# Side-chain substitutions in a minibinder against a DUF2188 domain-containing protein

The binder covers an exposed β-strand and its flanking loops near the C-terminus of a bacterial DUF2188 domain-containing protein. The first strand of the 63-residue binder pairs with this strand, while its first helix meets the side chains projecting from it. Every structure and effect described here is predicted, with no input from binding measurements.

Target: MPAQERPKLKVYEVAPDPKGGWRGAALGSSRAVAKGATKELVVKRTISAAKRQPAASVRIKGRDGRVQEERTYPRRADPSSSSR

Starting design: SNLVLESYVFLATKKDAEKALVRKKKELEKEFRDEIKKKGLRLRHDLYFSKKLGVWVVRFVIN

Predicted structure:
């Protein structure tokens, strides 16, 4: 998919880790928010981190480096307003 | 706007896209159970071939 029409999303990426397994991190960050042996676990943990942001997107890459899936959370799904 | 998710999955074949649709729909219904049940949001999907990208696409929207 082309770039999102809305700017200012915090973008996370899940990709193969050169040292083995999978790695999830925000673009521009040297720190991973998740690492693990399986893509599924790292995707779940990276999505959890992304959902804590006001707006975020997660790009999920395959072993060849191509984006296989992009998930966009344009706003927090469960804000504190539910505690009325 | 009620939009809480927009997702794209890119597949090489129609058959792979159909399989991804079934699997991802169940996954998203589970992940967004509260939004669907509590807020009455709906999960919608579309499956199409993108001539521009040369791949099959499954798009999901929850709003």
């Amino acid at each position: 998919m082309p770039a999102q029409e809305r700017p200012k999303l915090k973008v996370y990426e899940v990709a193969p880790d050169p040292k083995g397994g999978w790695r999830g991190a925000a673009l521009g960050s040297s720190r991973a928010v998740a690492k693990g042996a399986t893509k599924e676990l790292v995707v779940k943990r990276t999505i959890s981190a992304a959902k804590r942001q006001p707006a975020a997107s997660v790009r999920i890459k395959g072993r060849d480096g191509r984006v296989q899936e992009e998930r966009t959370y344009p706003r927090r799904a469960d804000p504190s307003s539910s505690s009325r | 706007s009620n939009l809480v998710l927009e997702s794209y999955v890119f597949l090489a074949t129609k058959k792979d896209a159909e399989k991804a649709l079934v699997r991802k729909k169940k996954e998203l219904e589970k992940e967004f159970r509260d939004e669907i049940k509590k807020k009455g949001l709906r999960l919608r999907h579309d499956l199409y071939f993108s001539k521009k990208l040369g791949v099959w696409v499954v798009r999901f929207v929850i709003n």

The site centers on target strand Q68 to Y73, flanked by V67, P74 and R75. Each step modifies the working design, the best sequence so far.

## Step 1: E6->K, Y8->N and E31->L

Binder strand residues E6 and Y8 form backbone hydrogen bonds with target T72 and E70, respectively. On the binder helix, E31 forms salt bridges with target K51 and R71 and a hydrogen bond with Y73. The triple variant shows far poorer predicted binding and is discarded. It has no reliable pose, and the three substitutions cannot be judged separately.

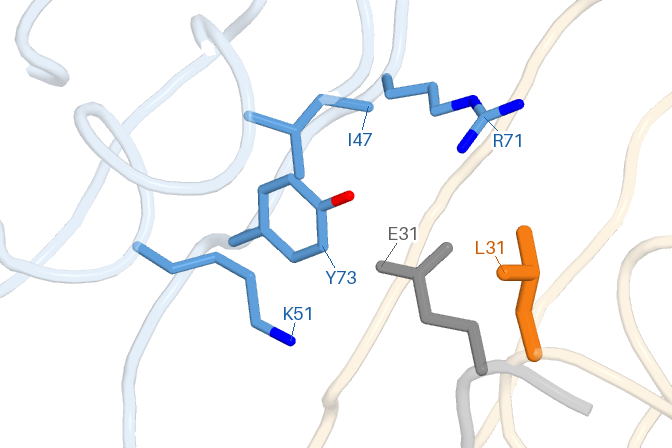
E31->L near target I47, K51, R71 and Y73, with the old side chain gray, the new one orange and target residues blue. In every panel, a dashed line is a polar contact in that particular model; some don't hold up in repeat predictions, and the text doesn't count them.

## Step 2: E6->D, F10->P and E27->H

Binder E6 pairs with target T72, and helix residue E27 forms a salt bridge with R71. Binder F10 rests against target V67, Q68 and E69 and hydrogen bonds to the Q68 backbone. For this variant, predicted affinity falls sharply, and no dependable complex emerges. Proline lacks an amide hydrogen and could disrupt strand pairing, although the other substitutions may also contribute.

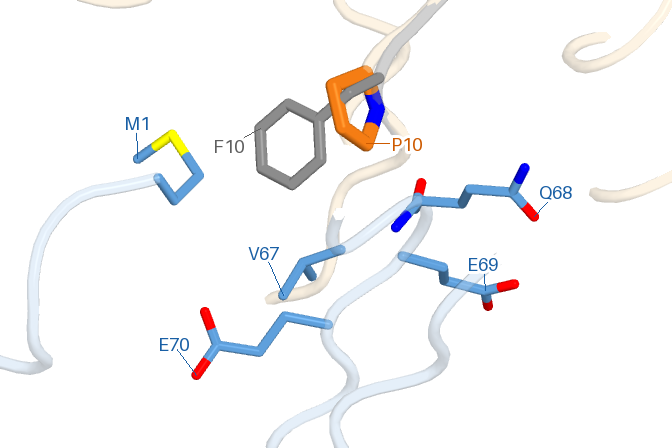
F10->P laid onto the earlier design's pose, with target M1 and V67 to E70.

## Step 3: F32->H

Binder F32, in the helix, lies against target Y73. Modeling F32->H suggests that it impairs binding. H32 only grazes target K51, R71 and Y73, so the smaller, more polar ring is probably a poorer partner for the tyrosine.

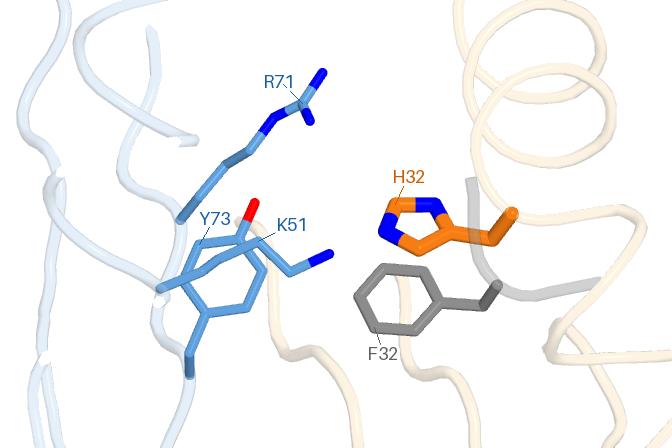
F32->H with target K51, R71 and Y73.

## Step 4: F10->A

This step changes only binder F10, which covers target V67 to E69. The predicted outcome is a large loss of affinity, with no convincing pose. Alanine can still form backbone hydrogen bonds, which points to the ring's packing as the missing element. Its removal could also account for step 2.

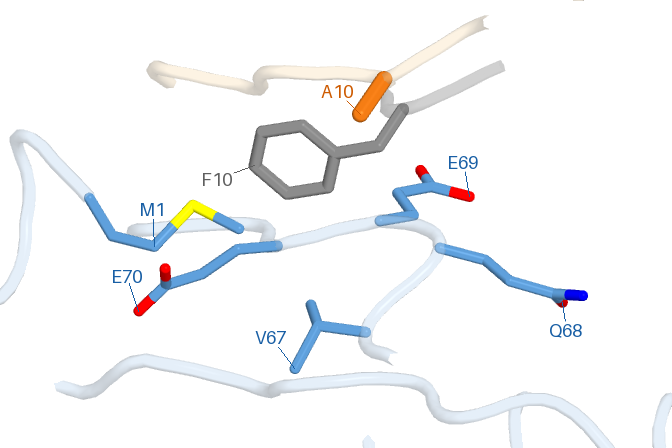
F10->A with target M1 and V67 to E70.

## Step 5: E27->Y

Binder E27 pairs its charge with target R71. Where E27->Y is introduced, computed affinity drops steeply and the binder's placement becomes uncertain. A bulky ring may fit poorly here, but there are no trustworthy contacts to confirm this.

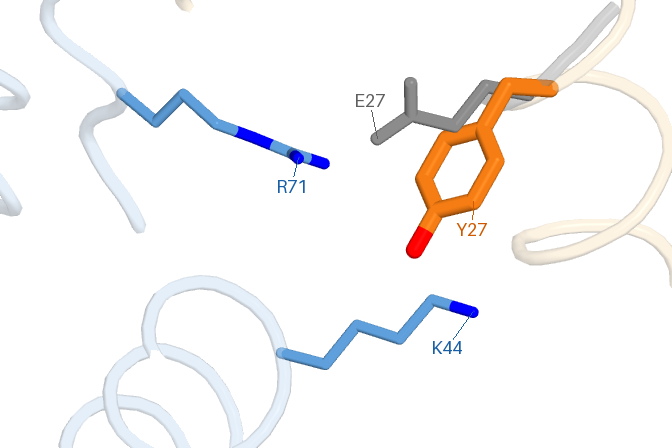
E27->Y laid onto the earlier design's pose, with target K44 and R71.

## Step 6: E31->A

Binder E31 reaches target K51, R71 and Y73. The E31->A variant shows much poorer predicted binding and no settled pose. Neither alanine nor the leucine of step 1 can offset the target's positive charges, suggesting that the carboxylate anchors the helix. The starting sequence remains the working design.

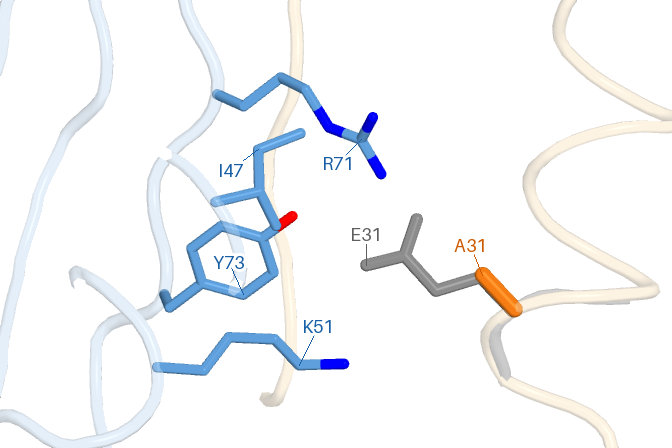
E31->A laid onto the earlier design's pose, with target I47, K51, R71 and Y73.

## Step 7: L11->V

Binder L11, in the first strand, has no persistent target contact. For the L11->V variant, predicted affinity rises, and the substitution is kept. V11 also stays clear of the target, so contacts do not explain the gain. Valine's preference for β-structure may steady the strand.

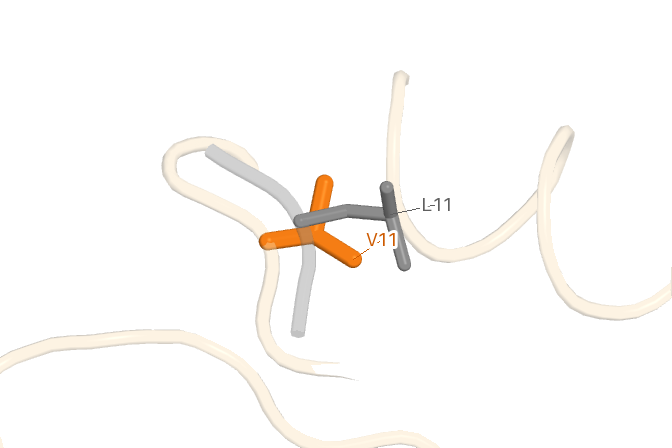
L11->V, with no target residue near enough to draw.

## Step 8: Y8->R

Binder Y8 pairs with target E70 through the backbone. In the model, Y8->R appears to enhance binding, and it joins the working design. R8 keeps the pairing and adds a salt bridge to E70, while binder S7 gains a hydrogen bond to target E69. The new charge pair plausibly reinforces the strand junction.

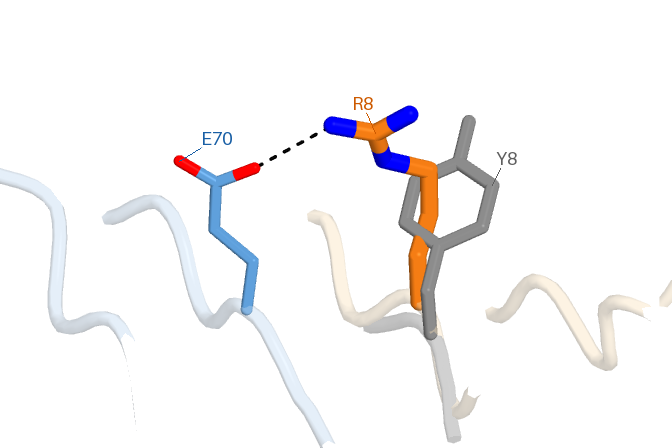
Y8->R with target E70.

## Step 9: S1->D

Binder S1, in the N-terminal loop, initially hydrogen bonds to the backbone of target R75 but has no stable contact in the working design. The prediction for S1->D is essentially no change in affinity, so S1 stays. D1 only brushes R75, perhaps because the chain end is too mobile to hold a salt bridge.

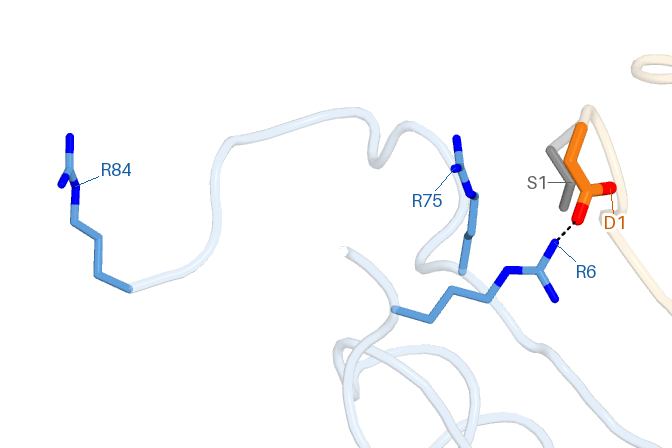
S1->D with target R6, R75 and R84.

## Step 10: E6->Y

Binder E6 meets target T72 backbone to backbone. With E6->Y, predicted affinity is roughly preserved, and E6 is retained. Y6 keeps that pairing, which probably depends little on the side chain. Nearby contacts shift without net benefit: binder S7 trades target E69 for R71 and the E70 backbone, binder L5 leaves R71, and binder E31 regains a salt bridge to K51.

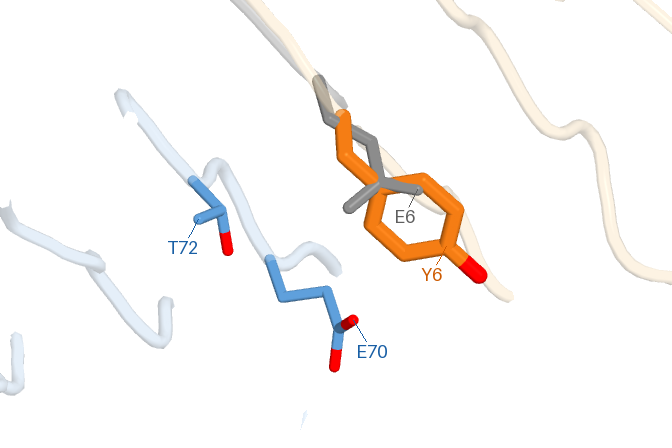
E6->Y with target E70 and T72.

## Step 11: L3->M, S7->A and I62->V

Binder loop residue L3 sits against target P74, S7 hydrogen bonds to target E69, and I62, in the third strand, has no lasting target contact. This variant shows better predicted binding, and all three substitutions are carried forward. M3 still covers P74, A7 lightly touches E69 to R71, and V62 remains off the interface. The serine's hydrogen bond seems dispensable, but the contacts do not reveal the source of the gain.

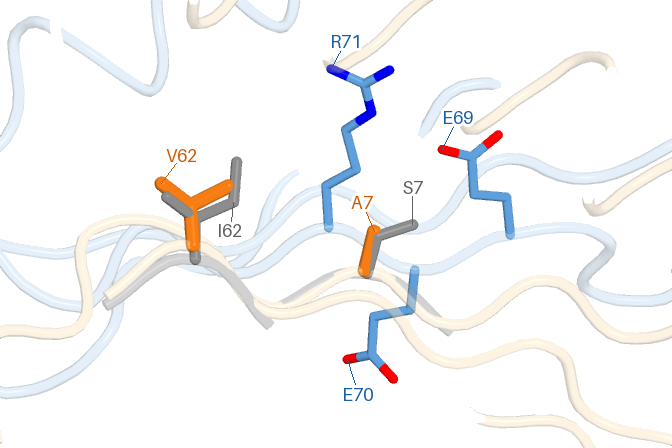
S7->A and I62->V, with target E69, E70 and R71.

## Step 12: V9->I

Binder strand residue V9 leans on target E69. For V9->I, computed affinity stays about level, and valine is retained. I9 makes the same contact, so its extra methyl group apparently adds little.

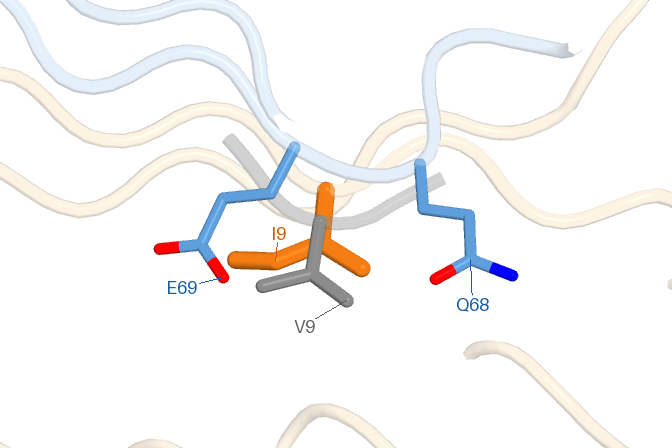
V9->I with target Q68 and E69.

## Step 13: M3->F, L5->F and R8->Y

Binder M3 covers target P74, L5 lies against R71 and Y73, and R8 engages E70 through both backbone and charge. Modeled together, these substitutions appear to impair binding and are set aside. Both phenylalanines keep the existing partners, and binder A7 now contacts target R71, but Y8 holds only the backbone pairing. The lost salt bridge is a likely cause, consistent with step 8, though the phenylalanines may share responsibility.

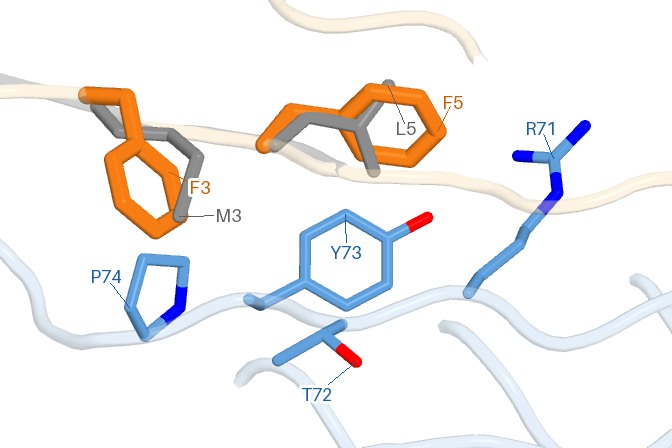
L5->F and M3->F, with target R71 to P74.

## Step 14: V4->A

Binder V4, in the first strand, makes only glancing contact with target T72, Y73 and P74. The expected result of V4->A is no appreciable change in affinity, and V4 stays. A4 is equally peripheral, suggesting that little packing is lost.

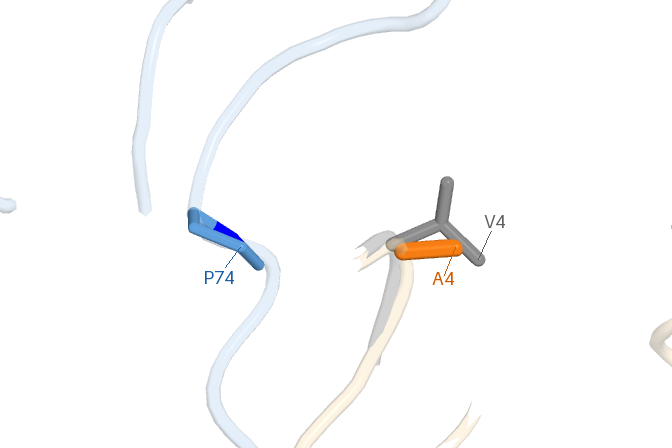
V4->A with target P74.

## Step 15: E27->D

Binder E27 still forms its salt bridge with target R71. Where E27->D is made, modeled affinity holds about steady, and E27 is retained. The shorter D27 has no consistent target contact, so the bridge appears expendable. The result of step 5 therefore more likely reflects tyrosine's bulk or lack of charge.

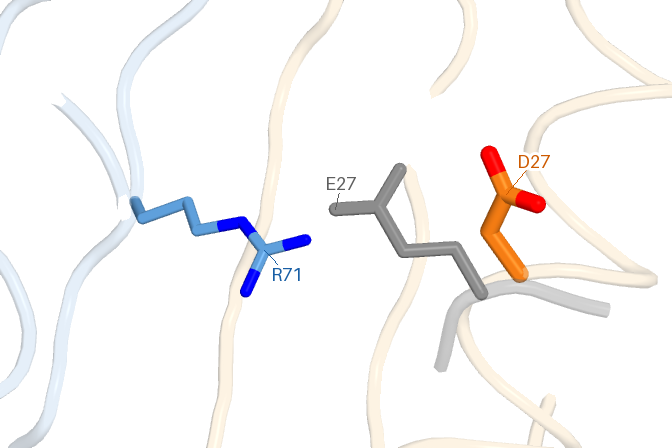
E27->D with target R71.

## Step 16: V4->L

Binder V4 skims target T72 to P74. The V4->L variant shows largely unchanged predicted binding and is not adopted. Leucine gets no better purchase than valine or alanine, implying that this position has no pocket to fill.

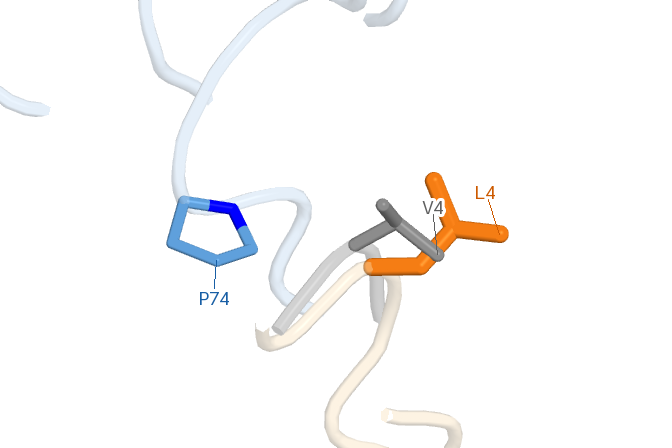
V4->L with target P74.

## Step 17: A7->V

Binder A7 makes only slight contact with target E69, E70 and R71. For A7->V, predicted affinity rises, and the substitution enters the working design. V7 packs against E69 and R71, even as binder E27 loses its salt bridge to R71. Valine probably helps by covering the aliphatic stems of these charged residues while favoring a strand conformation.

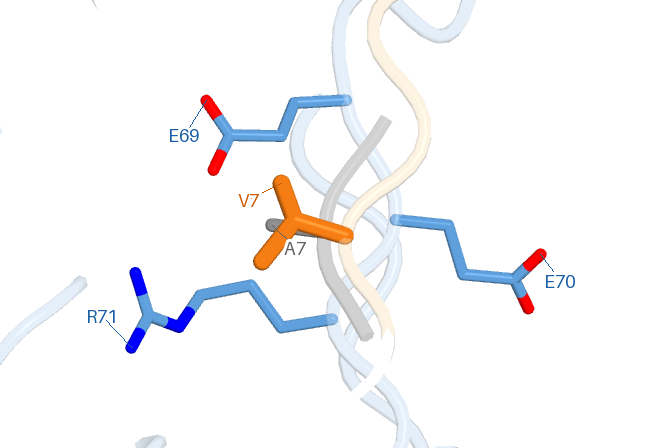
A7->V with target E69, E70 and R71.

## Step 18: E35->R

Binder helix residue E35 only just reaches S83 in the target's tail. Modeling indicates that E35->R leaves binding about the same, so E35 stays. R35 instead grazes target R84, probably too loosely for its charge to matter.

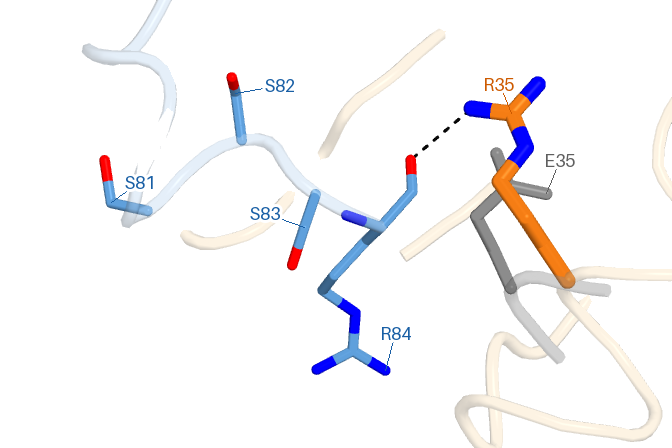
E35->R with target S81, S82, S83 and R84.

## The resulting design

The best design is that of step 17, which carries L3->M, S7->V, Y8->R, L11->V and I62->V. It is predicted to bind far better than the starting design, with a confidently modeled interface.

Final design: SNMVLEVRVFVATKKDAEKALVRKKKELEKEFRDEIKKKGLRLRHDLYFSKKLGVWVVRFVVN

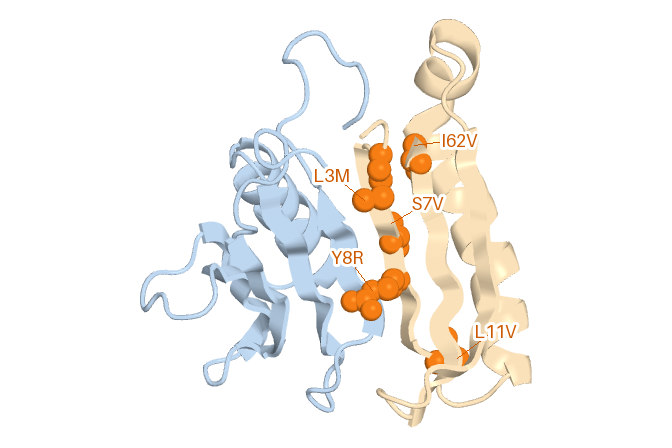
The final complex, with the target pale blue, the binder pale orange and side chains that differ from the start as orange spheres.

## What the target wants from a binder

The predictions favor a binder strand that pairs with the backbone of target Q68, E70 and T72 through positions 10, 8 and 6. Along it, they favor phenylalanine at 10 over target V67 to E70, arginine at 8 for the charge of E70, and valine at 7 against E69 and R71. Binder L5 and M3 extend nonpolar cover to target Y73 and P74, and valine is preferred to leucine at 11, away from the interface.

On the binder helix, the models favor glutamate at 31, facing target R71, and phenylalanine over histidine at 32. Binder K24 keeps a salt bridge to target E69, though its contribution is untested. Positions 1, 4, 6, 9 and 35 tolerate the single substitutions tried, and 27 accepts either acidic residue.

The predictions argue against removing the ring at 10, replacing the acid at 31 with a nonpolar side chain, placing tyrosine at 27, or giving up the positive charge at 8.